The target is a retrotransposon Copia-like N-terminal domain-containing protein from pigeon pea (Cajanus cajan), possibly just one domain of it, and the binder is a nanobody. Nothing here is measured: every structure and effect is predicted.

Target: MNSSPPSPPPPPIHANPVNTVPPKNLPPNSHLSLTFSHTISEKLDTKNYLLWCQQVEPVIKGHRLHHYLVNPQIPQKFATLANRDAGRISESYLAWEQQDQLLLSWLQSSMSKDMLTRVIGCKSSFQLWDKIHSYFHSHMNAKARQLRNELRSTTLENMSISEYVL

Starting nanobody, numbered sequentially along the chain: QVQLQESGGGLVQAGGSLRLSCAASGSSFTMSIMGWYRQAPGKQRELVAHSQRSGYTNYADSVKGRFTISRDNAKNTVYLQMNSLKPEDTAVYYCNARRYDDGLNLYQYWGQGTQVTVSS

In silico complex, binder last:
């Protein structure tokens, strides 16, 4: 820290679960998407991740639901401490949950049974999205690192550029 | 009980580089999202970058191409490599971490902040 006084402390760590999403979180075009208009022609498996992403992301963006997956804005589950003590869940949280579960169900329908077994236990669309990308991201990073190492090793061993076609 | 400890701030000349780090202690959970916000004097706190534990990243437009976020999930630690620093990057940088539980609740944690000062 420089010589300035410490900045104001960040908000305290919450004692109970608290969503940080503003109360007015429904966009103007948010008709609840009860069905998705596209069937994904190739179910997600271990061999088609990039193709699957190219097919599913436009559908999700077209329904204005991409934010559910990549930086979710979850409404406050309880509007007040009194509501929390009474177990009264906010209407905005219930609406978010309903849409999230429909998105989750659609995403699962786009996956092979083998892939579904690899991601068992997801209760929200962002949990499923996180597990899918974590699985493939670590595999793609390992392959990219291997290919970069092979390219660097080959370039150093062969001093003739004419021997490489990249 | 979760605490975020930032480090790596300081004074640097324009065009220079700094690397911020932030470790989450007191948690047995890998944080779902870790990232950085910043606040300059007299301005609102703004997002700099987030990294999901999957490796998916998001950057503010003002730092794209100059800053690189990365994380080590095993250490619950996030890093921000800041290159080509400009005086307008001068701010207090706050670490932010988010955890989602199986009940769809979001827990959010903030660090105390680390000062970054870029001299012209």
């Amino acid at each position: 820290m420089n010589s300035s006084p410490p900045s104001p402390p960040p908000p305290p760590i919450h004692a109970n679960p608290v969503n940080t999403v503003p109360p007015k979180n429904l966009p103007p075009n948010s008709h609840l998407s009860l069905t998705f208009s596209h069937t994904i022609s190739e179910k997600l498996d271990t061999k088609n991740y990039l193709l699957w992403c190219q097919q599913v992301e436009p559908v999700i963006k077209g329904h204005r639901l991409h934010h559910y997956l990549v930086n979710p804005q979850i409404p406050q589950k309880f509007a007040t401490l009194a509501n929390r003590d009474a177990g009264r869940i906010s209407e905005s949280y219930l609406a978010w949950e309903q849409q999230d579960q429909l998105l989750l169900s659609w995403l699962q329908s786009s996956m092979s049974k083998d892939m579904l077994t690899r991601v068992i236990g997801c209760k929200s669309s962002f949990q499923l999205w996180d597990k899918i990308h974590s699985y493939f991201h670590s595999h793609m990073n390992a392959k990219a690192r291997q290919l970069r190492n092979e390219l660097r090793s080959t370039t150093l061993e062969n001093m003739s550029i004419s021997e490489y076609v990249l | 009980q979760v605490q975020l400890q930032e480090s790596g701030g300081g004074l640097v000349q324009a065009g220079g580089s700094l690397r911020l780090s932030c470790a989450a202690s007191g948690s047995s959970f890998t944080m779902s999202i870790m990232g950085w916000y910043r606040q300059a004097p007299g301005k609102q706190r703004e997002l700099v970058a987030h990294s999901q534990r999957s490796g998916y990243t998001n950057y503010a437009d003002s730092v794209k191409g100059r800053f690189t976020i990365s994380r080590d999930n095993a250490k619950n630690t996030v890093y921000l490599q800041m290159n080509s620093l400009k005086p307008e990057d001068t701010a207090v940088y706050y670490c932010n971490a988010r955890r989602y539980d199986d009940g769809l609740n979001l827990y959010q944690y903030w660090g105390q902040g680390t000062q970054v000062t870029v001299s012209s």

The nanobody sits against several target helices and nearby loops. In CDR2, Gln52 and Tyr56 meet target Val70, Arg53 pairs with Asp130, and Ser54 rests on His133 and Ser134. In CDR3, Arg98 hydrogen-bonds to target Asn71, Asp101 bonds through its backbone to Gln127, and Tyr100 and Leu104 add packing. Each step mutates the current lead, initially this design.

Binder Ser54 lies against target His133 and Ser134, while Asp102 grazes Lys123 and Gln127. Would a variant with S54R and D102T be preferred? No, the starting design is predicted to bind far better. The variant finds no reliable pose. Arginine may be too bulky here, but neither mutation is tested alone.

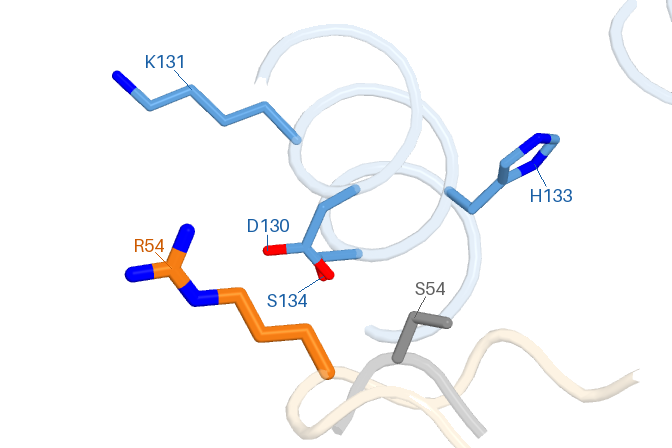
S54R near target Asp130, Lys131, His133 and Ser134, with the old side chain gray, the new one orange and target residues blue. Each close-up shows one of several predicted models, with close polar atoms joined by dashes; only those that persist from model to model count as bonds in the text.

Y56G removes the binder ring that covers target Val70. Does predicted binding go up, go down or stay flat? Down, sharply. No convincing pose remains, probably because glycine leaves nothing to pack with.

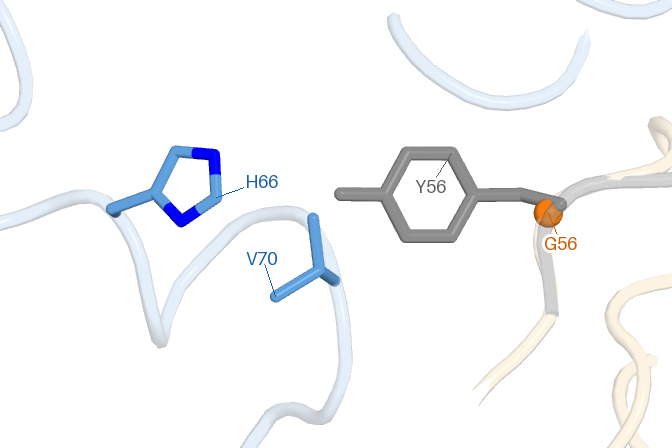
Y56G, laid onto the earlier pose, with target His66 and Val70.

Binder Tyr100 packs against target Pro72, Ile74 and Phe126. Does Y100I reduce binding? No, it is predicted to increase it, and the variant becomes the current lead. Isoleucine keeps all three partners, and the pose shifts, bringing binder Ile33 onto Pro72, Gln52 onto Phe126 and Asn58 onto Val70. A smaller, branched side chain may let the nanobody settle closer to this nonpolar patch.

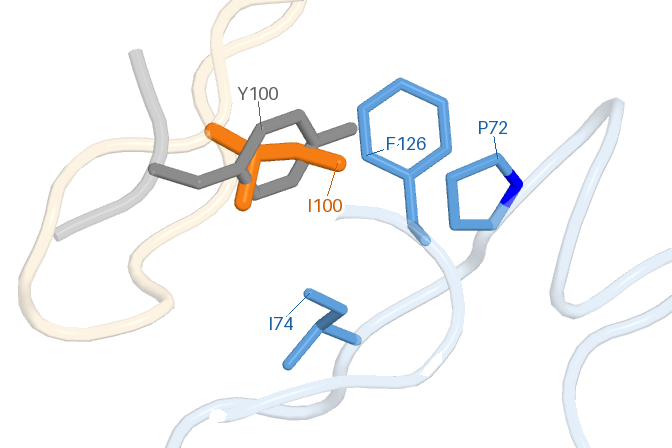
Y100I with target Pro72, Ile74 and Phe126.

Binder Ser32 and Gln52 now both touch target Phe126, and Gln52 hydrogen-bonds to the Leu69 backbone. Would S32N with Q52N be favored? No, the current lead binds better in the model. In a shifted pose, Asn32 only brushes Phe126, Asn52 has no lasting contact, and binder Asn58 leaves Val70. Asparagine may be too short at 52, though either mutation could be responsible.

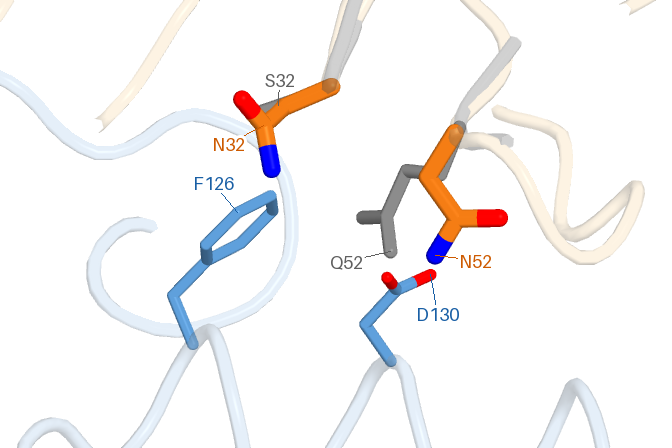
Q52N and S32N with target Phe126 and Asp130, the old binder laid onto the new pose.

S32L and Q52Y replace the same two binder residues beside target Phe126 and Leu69. Which way does predicted binding move? Far down. The model cannot place the variant with confidence. Two larger side chains may crowd the site, but their effects cannot be separated.

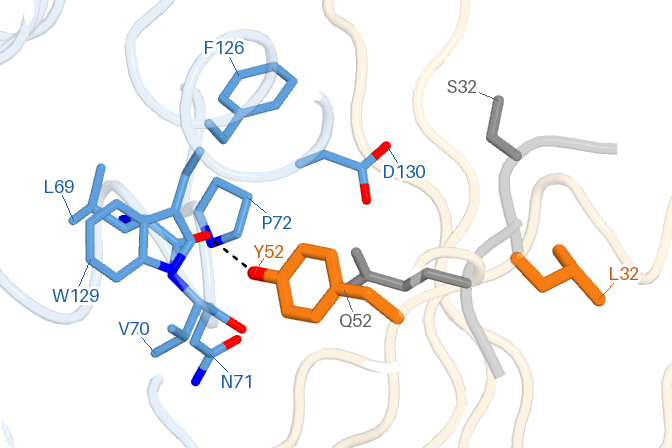
Q52Y and S32L near target Leu69, Val70, Phe126 and Asp130.

Binder Arg53 forms a salt bridge with target Asp130. Does R53N weaken binding? Yes, it is predicted to. Asn53, shorter and uncharged, holds no steady contact. The pose moves, and binder Gly103 gains a backbone bond to target Lys77, but Ile33 leaves Pro72, and Gln52 and Tyr56 lose their bonds to Leu69 and Glu57. The charge pair likely steadies its neighbors too.

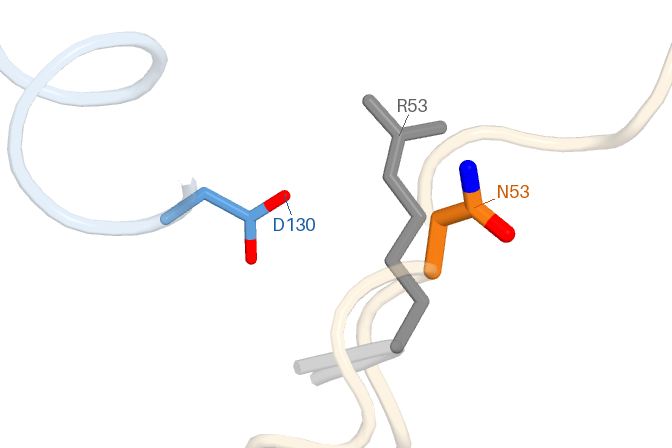
R53N with target Asp130.

Binder Asp101 now only skims target Gln127. Would D101G be preferred? No, the current lead is expected to bind far better. The pose changes and Gly101 makes no stable contact. So faint a lost contact does not explain the drop; glycine may loosen CDR3.

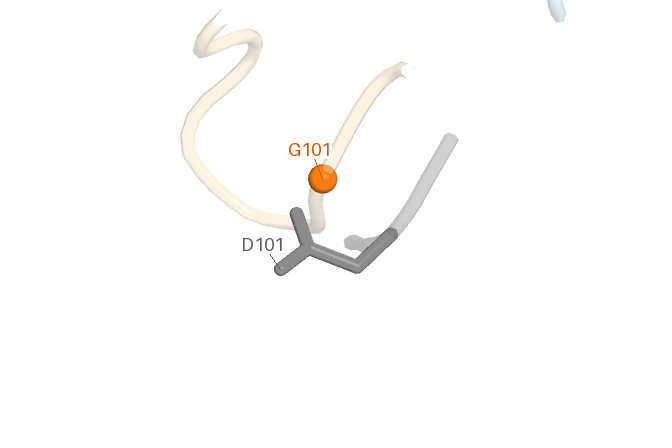
D101G, with no target residue close enough to draw.

Binder Tyr56 hydrogen-bonds to target Glu57 and His66 and packs against Glu57, Val70, Trp129 and His133. Is predicted binding up, down or flat with Y56F? Down. In a shifted pose, the ring still meets Val70, Trp129 and His133, but both hydrogen bonds and the Glu57 packing disappear. The hydroxyl appears to matter as well as the ring.

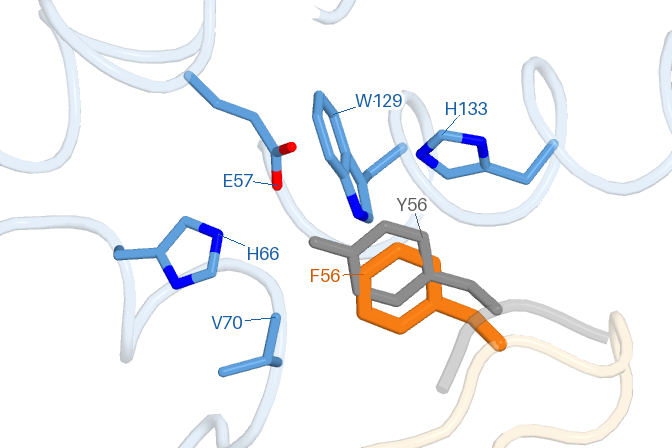
Y56F with target Glu57, His66, Val70, Trp129 and His133.

Binder His50, in CDR2, hydrogen-bonds to the target's Val70 backbone and leans on Asn71. Does H50L reduce binding? No, modelled binding increases, and this becomes the current lead. The pose adjusts, and leucine keeps the Asn71 packing without the hydrogen bond. The contacts alone do not explain the gain, though leucine may be easier to bury than a polar ring.

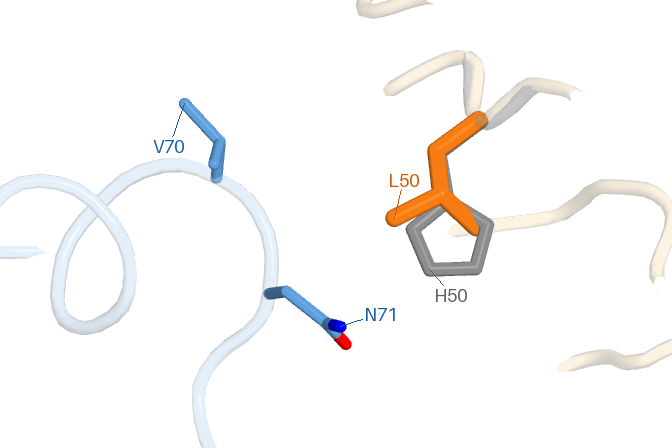
H50L with target Val70 and Asn71, the old binder laid onto the new pose.

Binder Asn105, in CDR3, has no regular partner on the target. Would N105S be preferred? No, the two are predicted to bind about equally, so the current lead stays. Serine makes no steady contact either, which probably explains the tie.

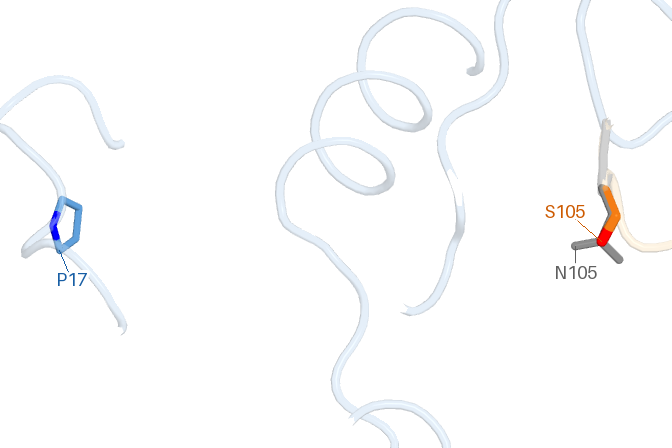
N105S with target Pro17.

R53A shortens the binder side chain that forms the salt bridge with target Asp130. Where does predicted binding go? Down. The pose shifts and alanine scarcely reaches Asp130. As with asparagine, the missing positive charge and reach are the likely cause.

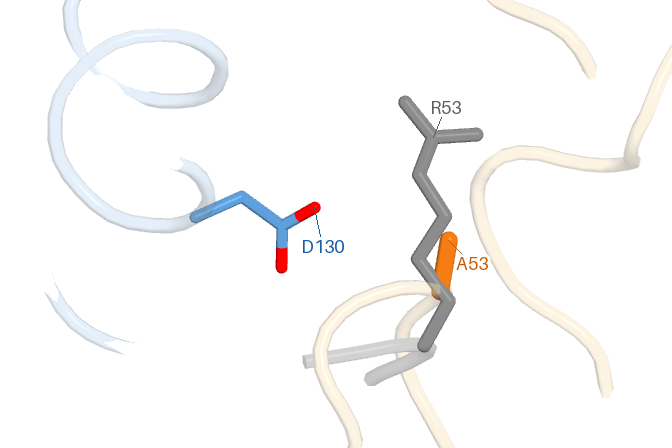
R53A with target Asp130.

In the current lead, Tyr56 bonds to target Glu57 and packs against Val70, Trp129 and His133. Does Y56S reduce binding? Yes, according to the prediction. The nanobody shifts, and serine merely grazes His133 and His137. A hydroxyl seems of little use without the ring that positions it and supplies the packing.

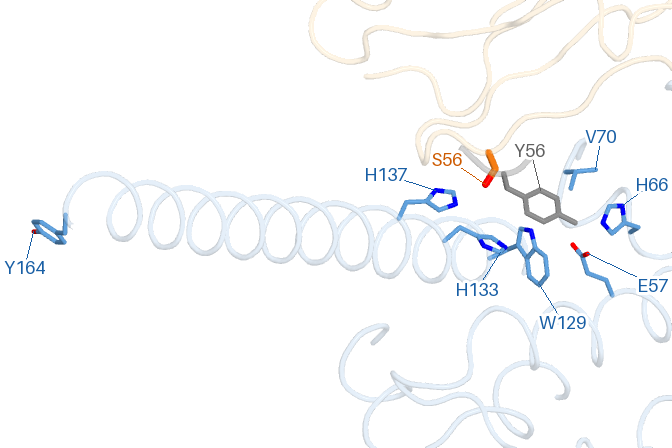
Y56S with target Glu57, His66, Val70, Trp129, His133 and His137.

Binder Tyr109, at the end of CDR3, makes no consistent target contact. Would Y109H be favored? No, predicted binding is about the same, and the mutation is not kept. His109 also lacks a steady partner, suggesting that this position contributes little. The pose does move, costing binder Ser54 a backbone bond to target Asp130.

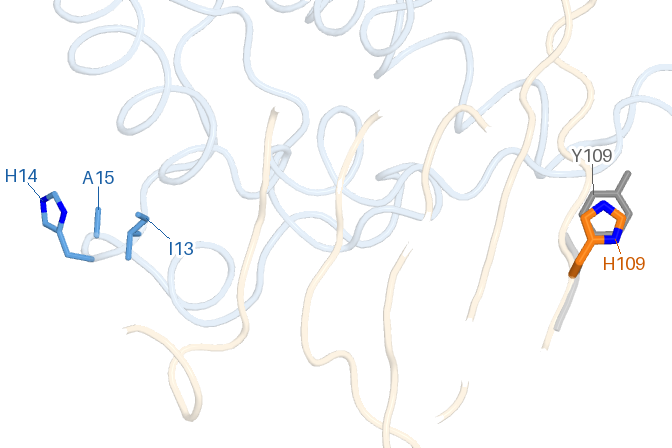
Y109H with target Ile13, His14 and Ala15.

Binder Ile33, in CDR1, packs against target Pro72 and Phe126, while Arg98 hydrogen-bonds to Asn71 and the Pro72 backbone. Is predicted binding up, down or flat with I33V and R98K? Up, and both enter the current lead. Val33 keeps only Phe126, while Lys98 retains both bonds. In the new pose, binder Leu50 packs against Val70 and Gln52 bonds to its backbone, although Ser54 loses its backbone bond to Asp130. Slimmer side chains may allow a closer fit, but neither mutation can be credited alone.

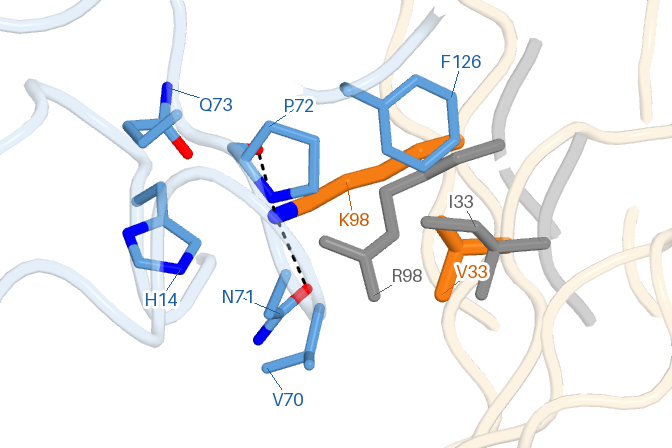
R98K and I33V near target Val70, Asn71, Pro72 and Phe126.

Binder Gln52 now hydrogen-bonds to the backbone of target Leu69 and Val70. Does Q52D reduce binding? Yes, the predicted loss is large, and no dependable pose emerges. Aspartate is shorter and cannot donate hydrogen bonds to backbone carbonyls, so it probably leaves a negative charge unpaired. Every variant lacking this glutamine fares worse, though only this one isolates the position.

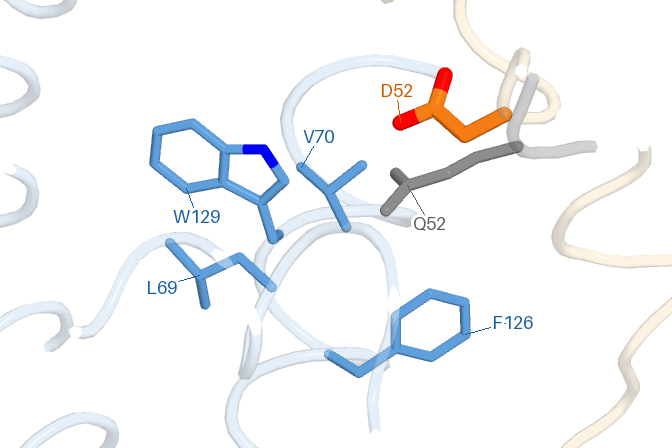
Q52D with target Leu69, Val70, Phe126 and Trp129.

The best design overall carries I33V, H50L, R98K and Y100I. It has a confidently modelled interface and is predicted to bind far better than the start.

Final nanobody: QVQLQESGGGLVQAGGSLRLSCAASGSSFTMSVMGWYRQAPGKQRELVALSQRSGYTNYADSVKGRFTISRDNAKNTVYLQMNSLKPEDTAVYYCNAKRIDDGLNLYQYWGQGTQVTVSS

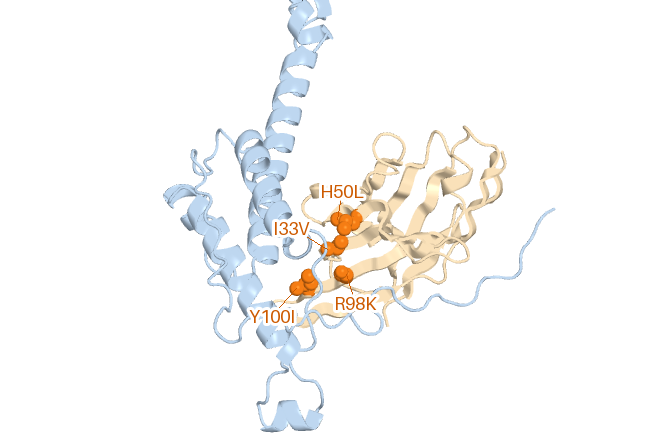
The final complex, with the target pale blue, the binder pale orange and side chains that differ from the start as orange spheres.

The predictions favor compact nonpolar side chains beside the target's Val70–Ile74 stretch and Phe126: Ile100, Leu50 and Val33, the last tested only with Lys98. Binder Leu104 and Leu106 extend the packing to target Trp96 and Ile74, though neither is varied.

Around this packing, the model favors polar groups with enough reach: Gln52 for the target's Leu69 and Val70 backbone, Arg53 for Asp130, and Lys98 for Asn71 and Pro72. Position 56 appears to need tyrosine, with its ring against Val70, Trp129 and His133 and its hydroxyl toward Glu57 and His66.

The predictions argue against aspartate at binder position 52, short neutral residues at 53, loss of the ring or hydroxyl at 56, and glycine at 101. Added bulk at 32, 52 or 54 is suspect, but only on the evidence of paired mutations. The substitutions tried at 105 and 109 make little predicted difference.